# Nanobody mutations at a tyrosine-bearing surface of a peptidoglycan recognition protein

A tyrosine on a strand near the N-terminus marked the binding site on this target, a peptidoglycan recognition protein family member from Bacillota (the sequence may cover only one domain). The binder was a nanobody. All structures and binding effects described here came from computer prediction, and none from laboratory measurement.

Target sequence: MKHIYSNHIKGNKITAPKPSIQGVVIHNDYGSMTPSQYLPWLYARENNGTHVNGWASVYVNRNEVLWYHPTDYVEWHCGNQWANANLIGFEVCESYPGRISDKLFLENEEATLKVAADVMKSYGLPVNRNTVRLHNEFFGTSCPHRS

Starting nanobody: QVQLVESGGGLVQAGGSLRLSCAVSGRIRGPYTMGWFRQAPGKEREFVATIFSISGSTLYADSVKGRFTISRDTAKNMVFLQMNSLKIEDTALYYCAVAKYDYTDEPHSPEEYDYWGQGTQVTVSS

Here is the predicted structure of the unmutated complex.
Amino acid sequence: MKHIYSNHIKGNKITAPKPSIQGVVIHNDYGSMTPSQYLPWLYARENNGTHVNGWASVYVNRNEVLWYHPTDYVEWHCGNQWANANLIGFEVCESYPGRISDKLFLENEEATLKVAADVMKSYGLPVNRNTVRLHNEFFGTSCPHRS
Amino acid sequence: QVQLVESGGGLVQAGGSLRLSCAVSGRIRGPYTMGWFRQAPGKEREFVATIFSISGSTLYADSVKGRFTISRDTAKNMVFLQMNSLKIEDTALYYCAVAKYDYTDEPHSPEEYDYWGQGTQVTVSS
């Protein structure tokens, strides 16, 4: 597993510290990029101002982890304000339908859940249905665009 | 409050080995980075090694690569520096340090670390 480290949202001063850290949200990115391809793409969005359309802290596939944003600062991974402030966003990369085999996508999903569990353990959180959330659990709110 | 206490320093002959320990009191919540730095008399503090808490990835200064190994015991909340094939130029005060936030681009820079120990002396004699 290759780990790529970048705390790049302009020195993480664009948002405030999370008021609490209660778990994670697992998102499908509906895209085709790998974590390493995300890095220059996210930098370009910062530079042109489109990062306001959303970002997550961590981007994962079966081979790579991109650590993009501090997990203890407010993110814009979801349209739900409470989830952005209290839950850490993880993107399962290459989730665009039909781009990779279902087997490879399930490997991406498994890798993402393993990394999320390690981060949750580092915060002293149990791994269960209250602490690991799916994007669709926040229906009734706008979700940020991910591309 | 996080506190760091180093131990395991001492006098050793060139070619010998020492193992430094860093006991971390308090809990570091979230991902963190731990490093070892050293300072010889009249010199600035220099990077020795670092380890990332989640991945376990390590980085080493060129001067110690292949001779020193950083490791950690998460159950005991400890970080270690195994020093082999010691040279006279390894004589220094050794510090452990922690960055309580996620990794930055400059893990070799002392300015990136939030908490520091008081240091343990390593003296290598001929």
């Amino acid at each position: 597993m290759k780990h790529i480290y970048s705390n790049h949202i302009k020195g993480n001063k664009i948002t405030a510290p999370k008021p609490s850290i209660q778990g994670v949200v697992i998102h499908n990115d509906y895209g085709s990029m790998t974590p390493s391809q995300y890095l220059p793409w996210l930098y370009a969005r910062e530079n042109n101002g489109t990062h306001v359309n959303g970002w997550a802290s961590v981007y994962v596939n079966r081979n790579e982890v991109l650590w993009y944003h501090p997990t203890d600062y407010v993110e814009w991974h979801c349209g739900n304000q409470w989830a952005n402030a209290n839950l850490i966003g993880f993107e399962v990369c290459e989730s665009y339908p039909g781009r990779i085999s279902d087997k490879l996508f399930l490997e991406n999903e498994e890798a993402t859940l393993k990394v999320a569990a390690d981060v949750m353990k580092s915060y002293g959180l149990p791994v269960n249905r209250n602490t690991v959330r799916l994007h669709n659990e926040f229906f009734g709110t706008s979700c940020p665009h991910r591309s | 409050q996080v506190q760091l206490v180093e131990s395991g320093g001492g006098l050793v002959q060139a070619g010998g080995s020492l193992r430094l320990s860093c006991a971390v009191s308090g809990r570091i919540r979230g991902p963190y980075t731990m490093g070892w730095f050293r300072q010889a008399p009249g010199k600035e503090r220099e990077f020795v090694a670092t380890i990332f808490s989640i991945s376990g990835s390590t980085l080493y200064a060129d001067s110690v690569k292949g001779r020193f190994t950083i490791s950690r015991d998460t159950a005991k909340n400890m970080v270690f520096l195994q020093m082999n094939s010691l040279k006279i130029e390894d004589t220094a005060l050794y510090y452990c340090a922690v960055a309580k936030y996620d990794y930055t681009d400059e893990p070799h820079s002392p300015e990136e670390y939030d908490y520091w120990g008081q240091g343990t002396q390593v003296t290598v004699s001929s």

Residues are numbered sequentially along each chain, without an antibody numbering scheme. Initially, the nanobody's CDR1 met the helix ending at target Ser122 and Tyr123. CDR2 covered target His3, Tyr5, Trp67 and Asp118, while CDR3 reached Tyr5 and Pro70 to Asp72. Each mutant was made from, and compared with, the best design so far, called the current lead.

## p.Pro31Asn + p.Phe52Ser + p.Tyr103Asp

The predicted effect was strongly negative, and the mutant could not be placed reliably. Pro31 in CDR1 had rested against target Tyr123, while Phe52 in CDR2 and Tyr103 in CDR3 had flanked target Tyr5. Trading these rings for polar groups probably cost packing, although no single mutation could be blamed.

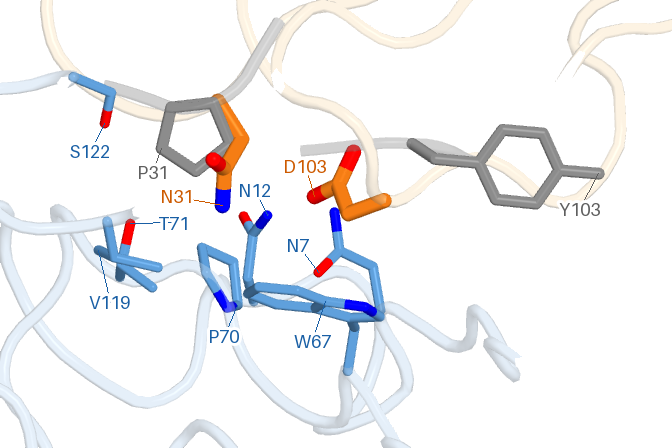
Mutations p.Tyr103Asp and p.Pro31Asn, overlaid on the earlier pose near target Trp67, Pro70 and Ser122, with old side chains gray, new ones orange and target residues blue. Only one of the repeated predictions is pictured each time, with dashes for its possible hydrogen bonds; a bond that most other predictions lack is treated as absent in the text.

## p.Asp114Gln

Predicted binding was essentially unchanged, so the starting design remained the current lead. Neither side chain at this CDR3 position engaged the target steadily. Elsewhere, binder Glu106 and Glu112 formed salt bridges with target Lys10 and Tyr103 left target Tyr5, with no net benefit.

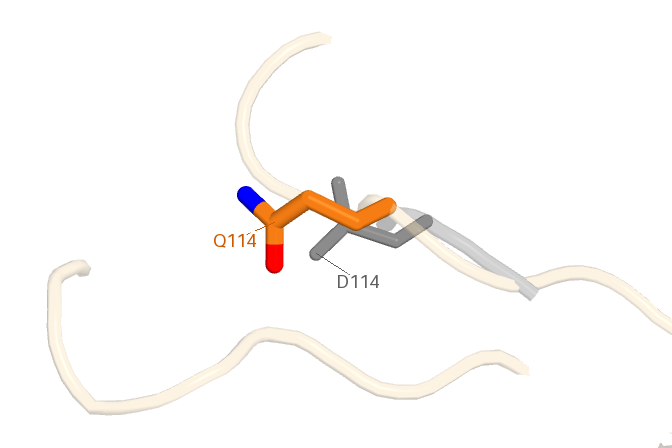
Mutation p.Asp114Gln, with no target residue near enough to draw.

## p.Asp102Glu + p.Glu106Arg + p.His108Leu

These CDR3 mutations were predicted to strengthen binding, and the mutant became the current lead. Asp102 had touched target Pro70 and hydrogen-bonded to the Thr71 backbone, whereas Glu102 had no lasting partner. Arg106 only grazed target Asn7, and position 108 stayed unengaged. The gain may have been indirect, since binder Ser57 now lay against target Tyr5 and hydrogen-bonded to it.

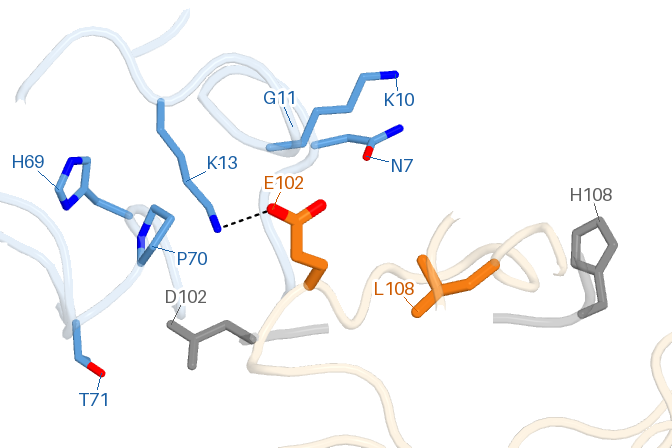
Mutations p.Asp102Glu and p.His108Leu, with target Asn7, Lys10, Pro70 and Thr71.

## p.Pro31Ala + p.Tyr101Asp + p.Asp105Phe

A large loss of binding was predicted, with no dependable pose. In the current lead, Pro31 met target Tyr123, Tyr101 had no steady partner and Asp105 brushed target Tyr5. Losing proline's ring or crowding the strand with phenylalanine could each have contributed.

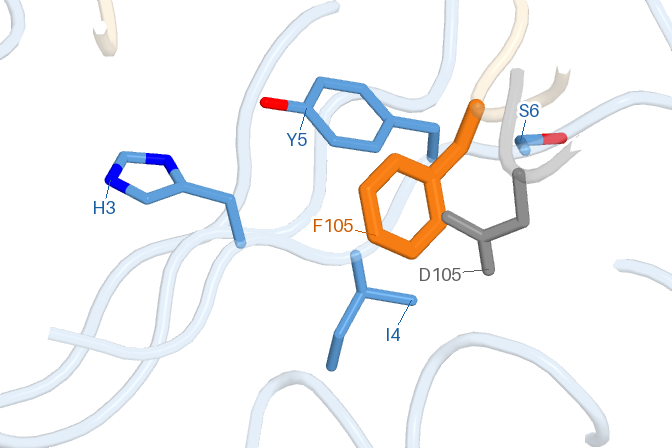
Mutation p.Asp105Phe, overlaid on the earlier pose beside target His3 to Ser6.

## p.Gly30Met

This mutation alone was predicted to weaken binding severely and left the pose uncertain. Gly30 in CDR1 had formed a backbone-to-backbone hydrogen bond with target Ser122. Glycine permits close approach and unusual backbone angles, and methionine probably compromised one or both.

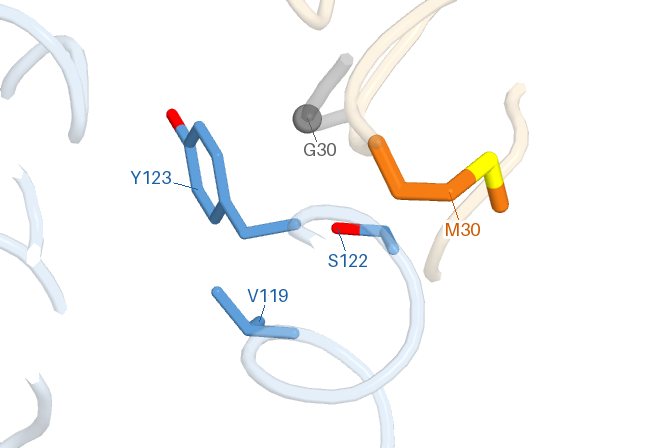
Mutation p.Gly30Met, overlaid on the earlier pose beside target Val119, Ser122 and Tyr123.

## p.Ser57Ile + p.Tyr101Val + p.Glu102Tyr

The predicted effect was sharply negative, and no convincing complex emerged. Isoleucine removed the CDR2 hydroxyl with which Ser57 could hydrogen-bond to target Tyr5. Tyr101 and Glu102 had lacked stable contacts, but replacing them may also have reshaped CDR3.

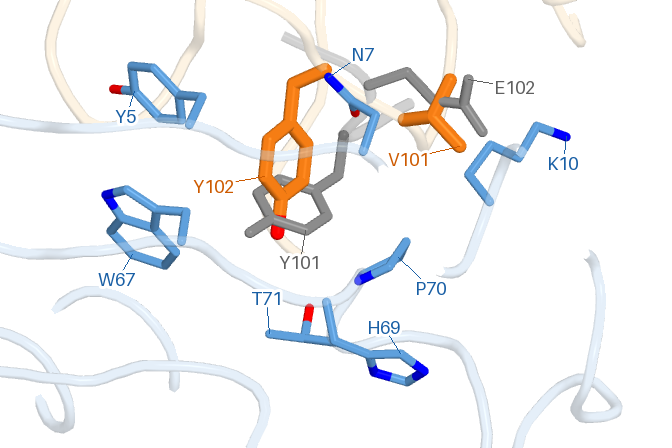
Mutations p.Glu102Tyr and p.Tyr101Val, with target Tyr5, Lys10, Trp67 and His69.

## p.Ser55Thr + p.Glu102Ser + p.Asp105Leu

The mutant was predicted to weaken binding, and its placement was unreliable. Ser55 in CDR2 had touched target His3 and hydrogen-bonded to Tyr5; Glu102 was unengaged and Asp105 only skimmed Tyr5. Threonine retained a hydroxyl, but its extra methyl, or the greasy Leu105, may have fitted poorly beside the strand.

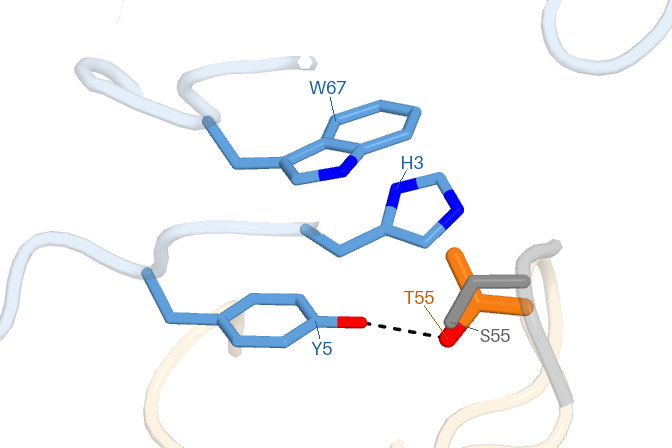
Mutation p.Ser55Thr, with target His3, Tyr5 and Trp67.

## p.Ile54Val

Shortening this CDR2 side chain had a negative predicted effect and left no trustworthy pose. Ile54 had nestled against target Trp67 and Asp118. Valine is only one carbon smaller, which suggested that the fit depended on isoleucine's particular reach and shape.

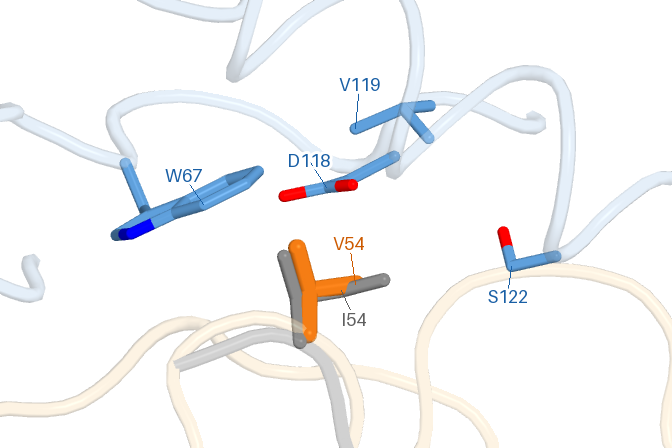
Mutation p.Ile54Val, with target Trp67, Asp118, Val119 and Ser122.

## p.Asp105Asn + p.Arg106Thr + p.Asp114Gln

The predicted effect was positive, making this mutant the current lead. Where Asp105 had merely brushed target Tyr5, Asn105 hydrogen-bonded to its backbone. An amide can donate a hydrogen bond, unlike a carboxylate, which offered a plausible but unisolated explanation. Thr106 grazed target Asn7 as arginine had, and Gln114 remained unengaged. Binder Tyr101 also gained target Thr71 and a hydrogen bond to the His69 backbone, while Thr104 met target Ile9.

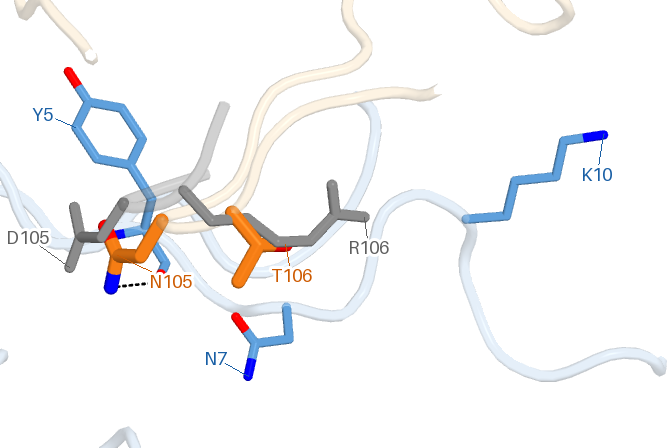
Mutations p.Asp105Asn and p.Arg106Thr, with target Tyr5, Asn7 and Lys10.

## p.Arg27Phe + p.Phe52Tyr + p.Ile54Leu

Together, these mutations were predicted to weaken binding. Arg27 in CDR1 had hydrogen-bonded to the target Ser122 backbone, whereas phenylalanine, lacking a side-chain donor, only skimmed the helix end. Tyr52 kept target Tyr5 but lost Trp67. Leu54 retained Trp67 and Asp118 and added Val119, yet binder Tyr101 lost His69 and Thr71. The lost hydrogen bonds may have outweighed the added packing.

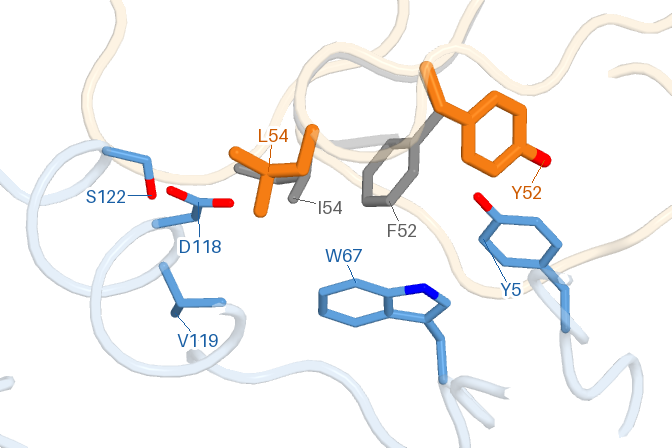
Mutations p.Ile54Leu and p.Phe52Tyr, with target Tyr5, Trp67, Asp118 and Val119.

## p.Phe52Tyr + p.Ser55Glu + p.Glu112Asp

Predicted binding fell steeply, and the pose shifted. Tyr52 again lost target Trp67, Glu55 preserved serine's contacts with His3 and Tyr5, and Asp112 gave up a faint touch on Ile9. Binder Ile54 gained Val119, but Ser57 left Tyr5 and Tyr101 lost its bond to His69. The larger CDR2 side chains may have displaced the nanobody.

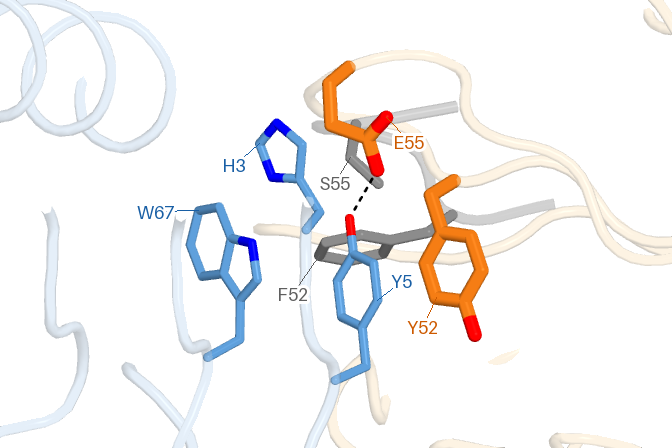
Mutations p.Ser55Glu and p.Phe52Tyr, with target His3, Tyr5 and Trp67.

## p.Phe52Gly

Removing this side chain was predicted to strengthen binding greatly, and the mutant became the current lead. Phe52 had contacted target Tyr5 and Trp67, while glycine held neither. Binder Glu102 now lay against Tyr5 and hydrogen-bonded to it as Ser57 withdrew, and Tyr101 exchanged its His69 bond for contact with target Lys10.

The phenyl ring had probably obstructed a better arrangement of CDR3. The earlier serine at this position had also been small, but its accompanying mutations could have masked any benefit.

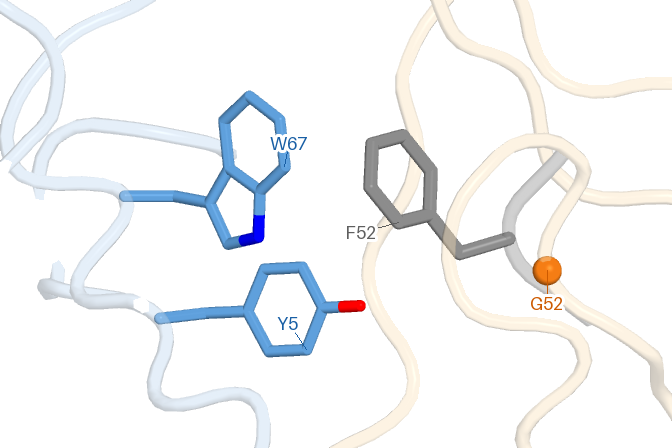
Mutation p.Phe52Gly, with target Tyr5 and Trp67.

## p.Arg27Tyr + p.Ile28Val + p.Thr104Arg

The predicted effect was heavily negative, with no credible pose. In the current lead, Arg27 hydrogen-bonded to the target Lys121 backbone, Ile28 grazed Ser122 and Thr104 hydrogen-bonded to Tyr5. Both polar links were at risk, and arginine may have been too long for threonine's place.

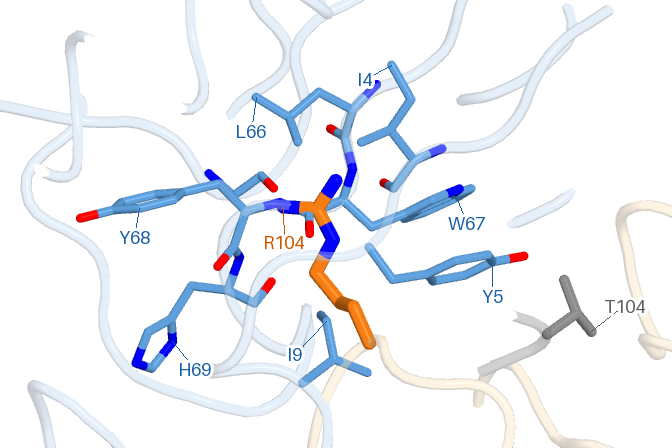
Mutation p.Thr104Arg, overlaid on the earlier pose near target Tyr5, Ile9 and Trp67.

## p.Pro31Tyr

This substitution was predicted to weaken binding substantially. Proline had sat against target Tyr123, but tyrosine reached Trp67 and Thr71 instead. Binder Tyr101 left target Lys10 for Pro70 and a hydrogen bond with Asp72, which also formed a salt bridge with binder Lys100. These new contacts apparently could not repay the loss of proline's compact fit and the rearrangement of CDR3.

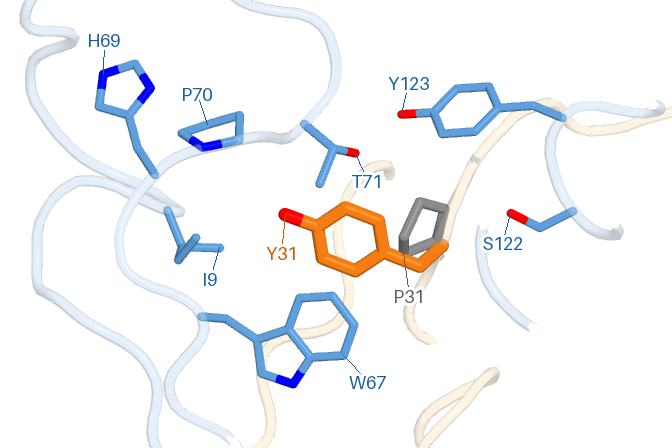
Mutation p.Pro31Tyr, with target Trp67, Thr71 and Tyr123.

## p.Ser55Leu + p.Tyr101Trp + p.Asn105Asp

The outcome was a major predicted loss, without a well-defined complex. Ser55 had touched target His3, Tyr101 had covered Ile9 and Lys10, and Asn105 had hydrogen-bonded to the Tyr5 backbone. Added bulk at the first two positions or loss of the amide donor could have been responsible.

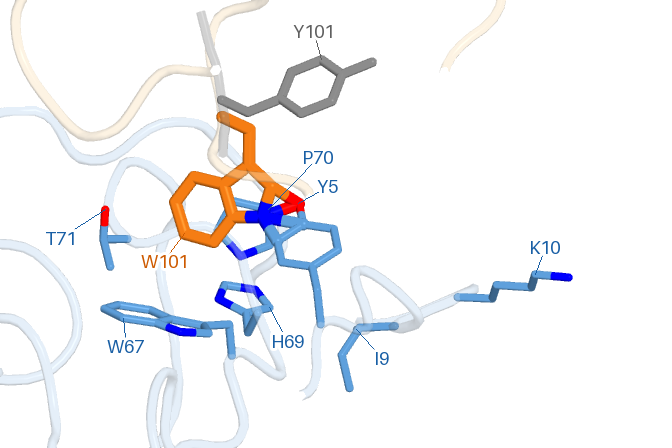
Mutation p.Tyr101Trp, with target Tyr5, Ile9, Lys10 and Trp67.

## p.Arg29Lys + p.Thr104Glu + p.Asn105Asp

A strongly negative effect was predicted. Lys29 in CDR1 still touched target Tyr123 but lacked arginine's hydrogen bond to its backbone. Glu104 likewise touched Tyr5 without threonine's hydrogen bond, and Asp105 disengaged. Binder Pro31 lost Tyr123, and Tyr101 and Leu108 lost Lys10. New contacts with target Gly124, Pro70 and Asp72 did not compensate, suggesting that the lost hydrogen bonds had helped position both loops.

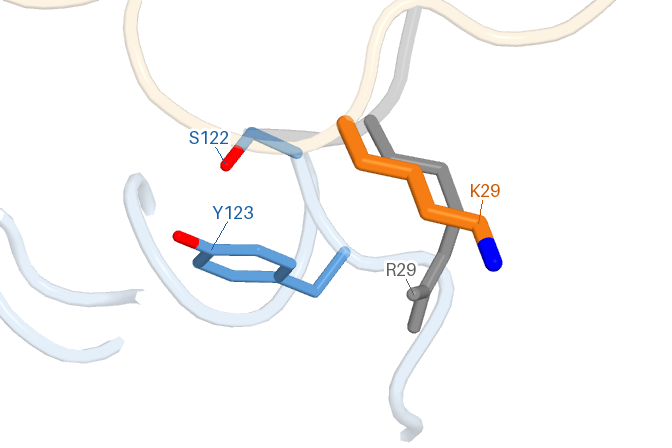
Mutation p.Arg29Lys, with target Ser122 and Tyr123.

## The final design

The best design was the p.Phe52Gly mutant, with a confidently modelled interface and far stronger predicted binding than the start. Overall, it carried p.Phe52Gly + p.Asp102Glu + p.Asp105Asn + p.Glu106Thr + p.His108Leu + p.Asp114Gln.

Final nanobody: QVQLVESGGGLVQAGGSLRLSCAVSGRIRGPYTMGWFRQAPGKEREFVATIGSISGSTLYADSVKGRFTISRDTAKNMVFLQMNSLKIEDTALYYCAVAKYEYTNTPLSPEEYQYWGQGTQVTVSS

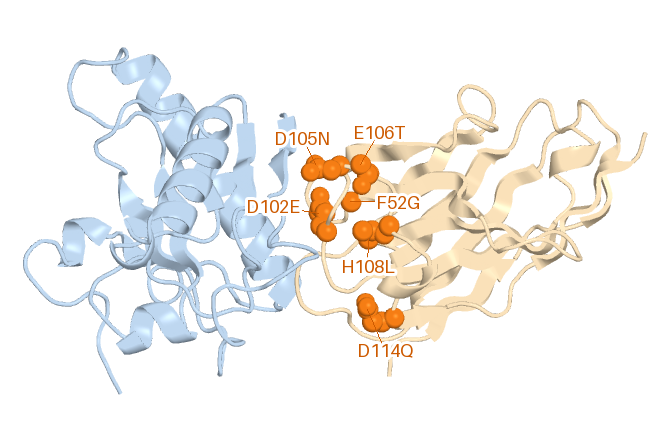
The final complex, with the target pale blue, the nanobody pale orange and side chains differing from the start as orange spheres.

## What the predictions favored

At target Tyr5, the predictions favored hydrogen-bonding side chains in CDR3: Glu102, Thr104 and Asn105, the last reaching the backbone. Glycine at binder position 52 appeared to make room for them. Binder Tyr101 and Tyr103 supplied aromatic cover for target Ile9 and Lys10, and that lysine also met Leu108 and formed a salt bridge with Glu112.

At the target helix end, the favored CDR1 offered Arg27 and Arg29 to the backbones of Lys121 and Tyr123, Gly30 for close approach to Ser122, and compact Pro31 against Tyr123. In CDR2, Ile54 suited the patch of target Trp67, Asp118 and Val119, with small Ser55 beside His3.

Single mutations argued against bulk at binder positions 30, 31 and 52, and against shortening Ile54. Combined mutations cautioned, less conclusively, against enlarging Ser55, replacing the CDR1 arginines or putting acids at positions 104 and 105. Extra contacts alone did not ensure stronger predicted binding, and the largest gain came from removing a side chain that touched the target.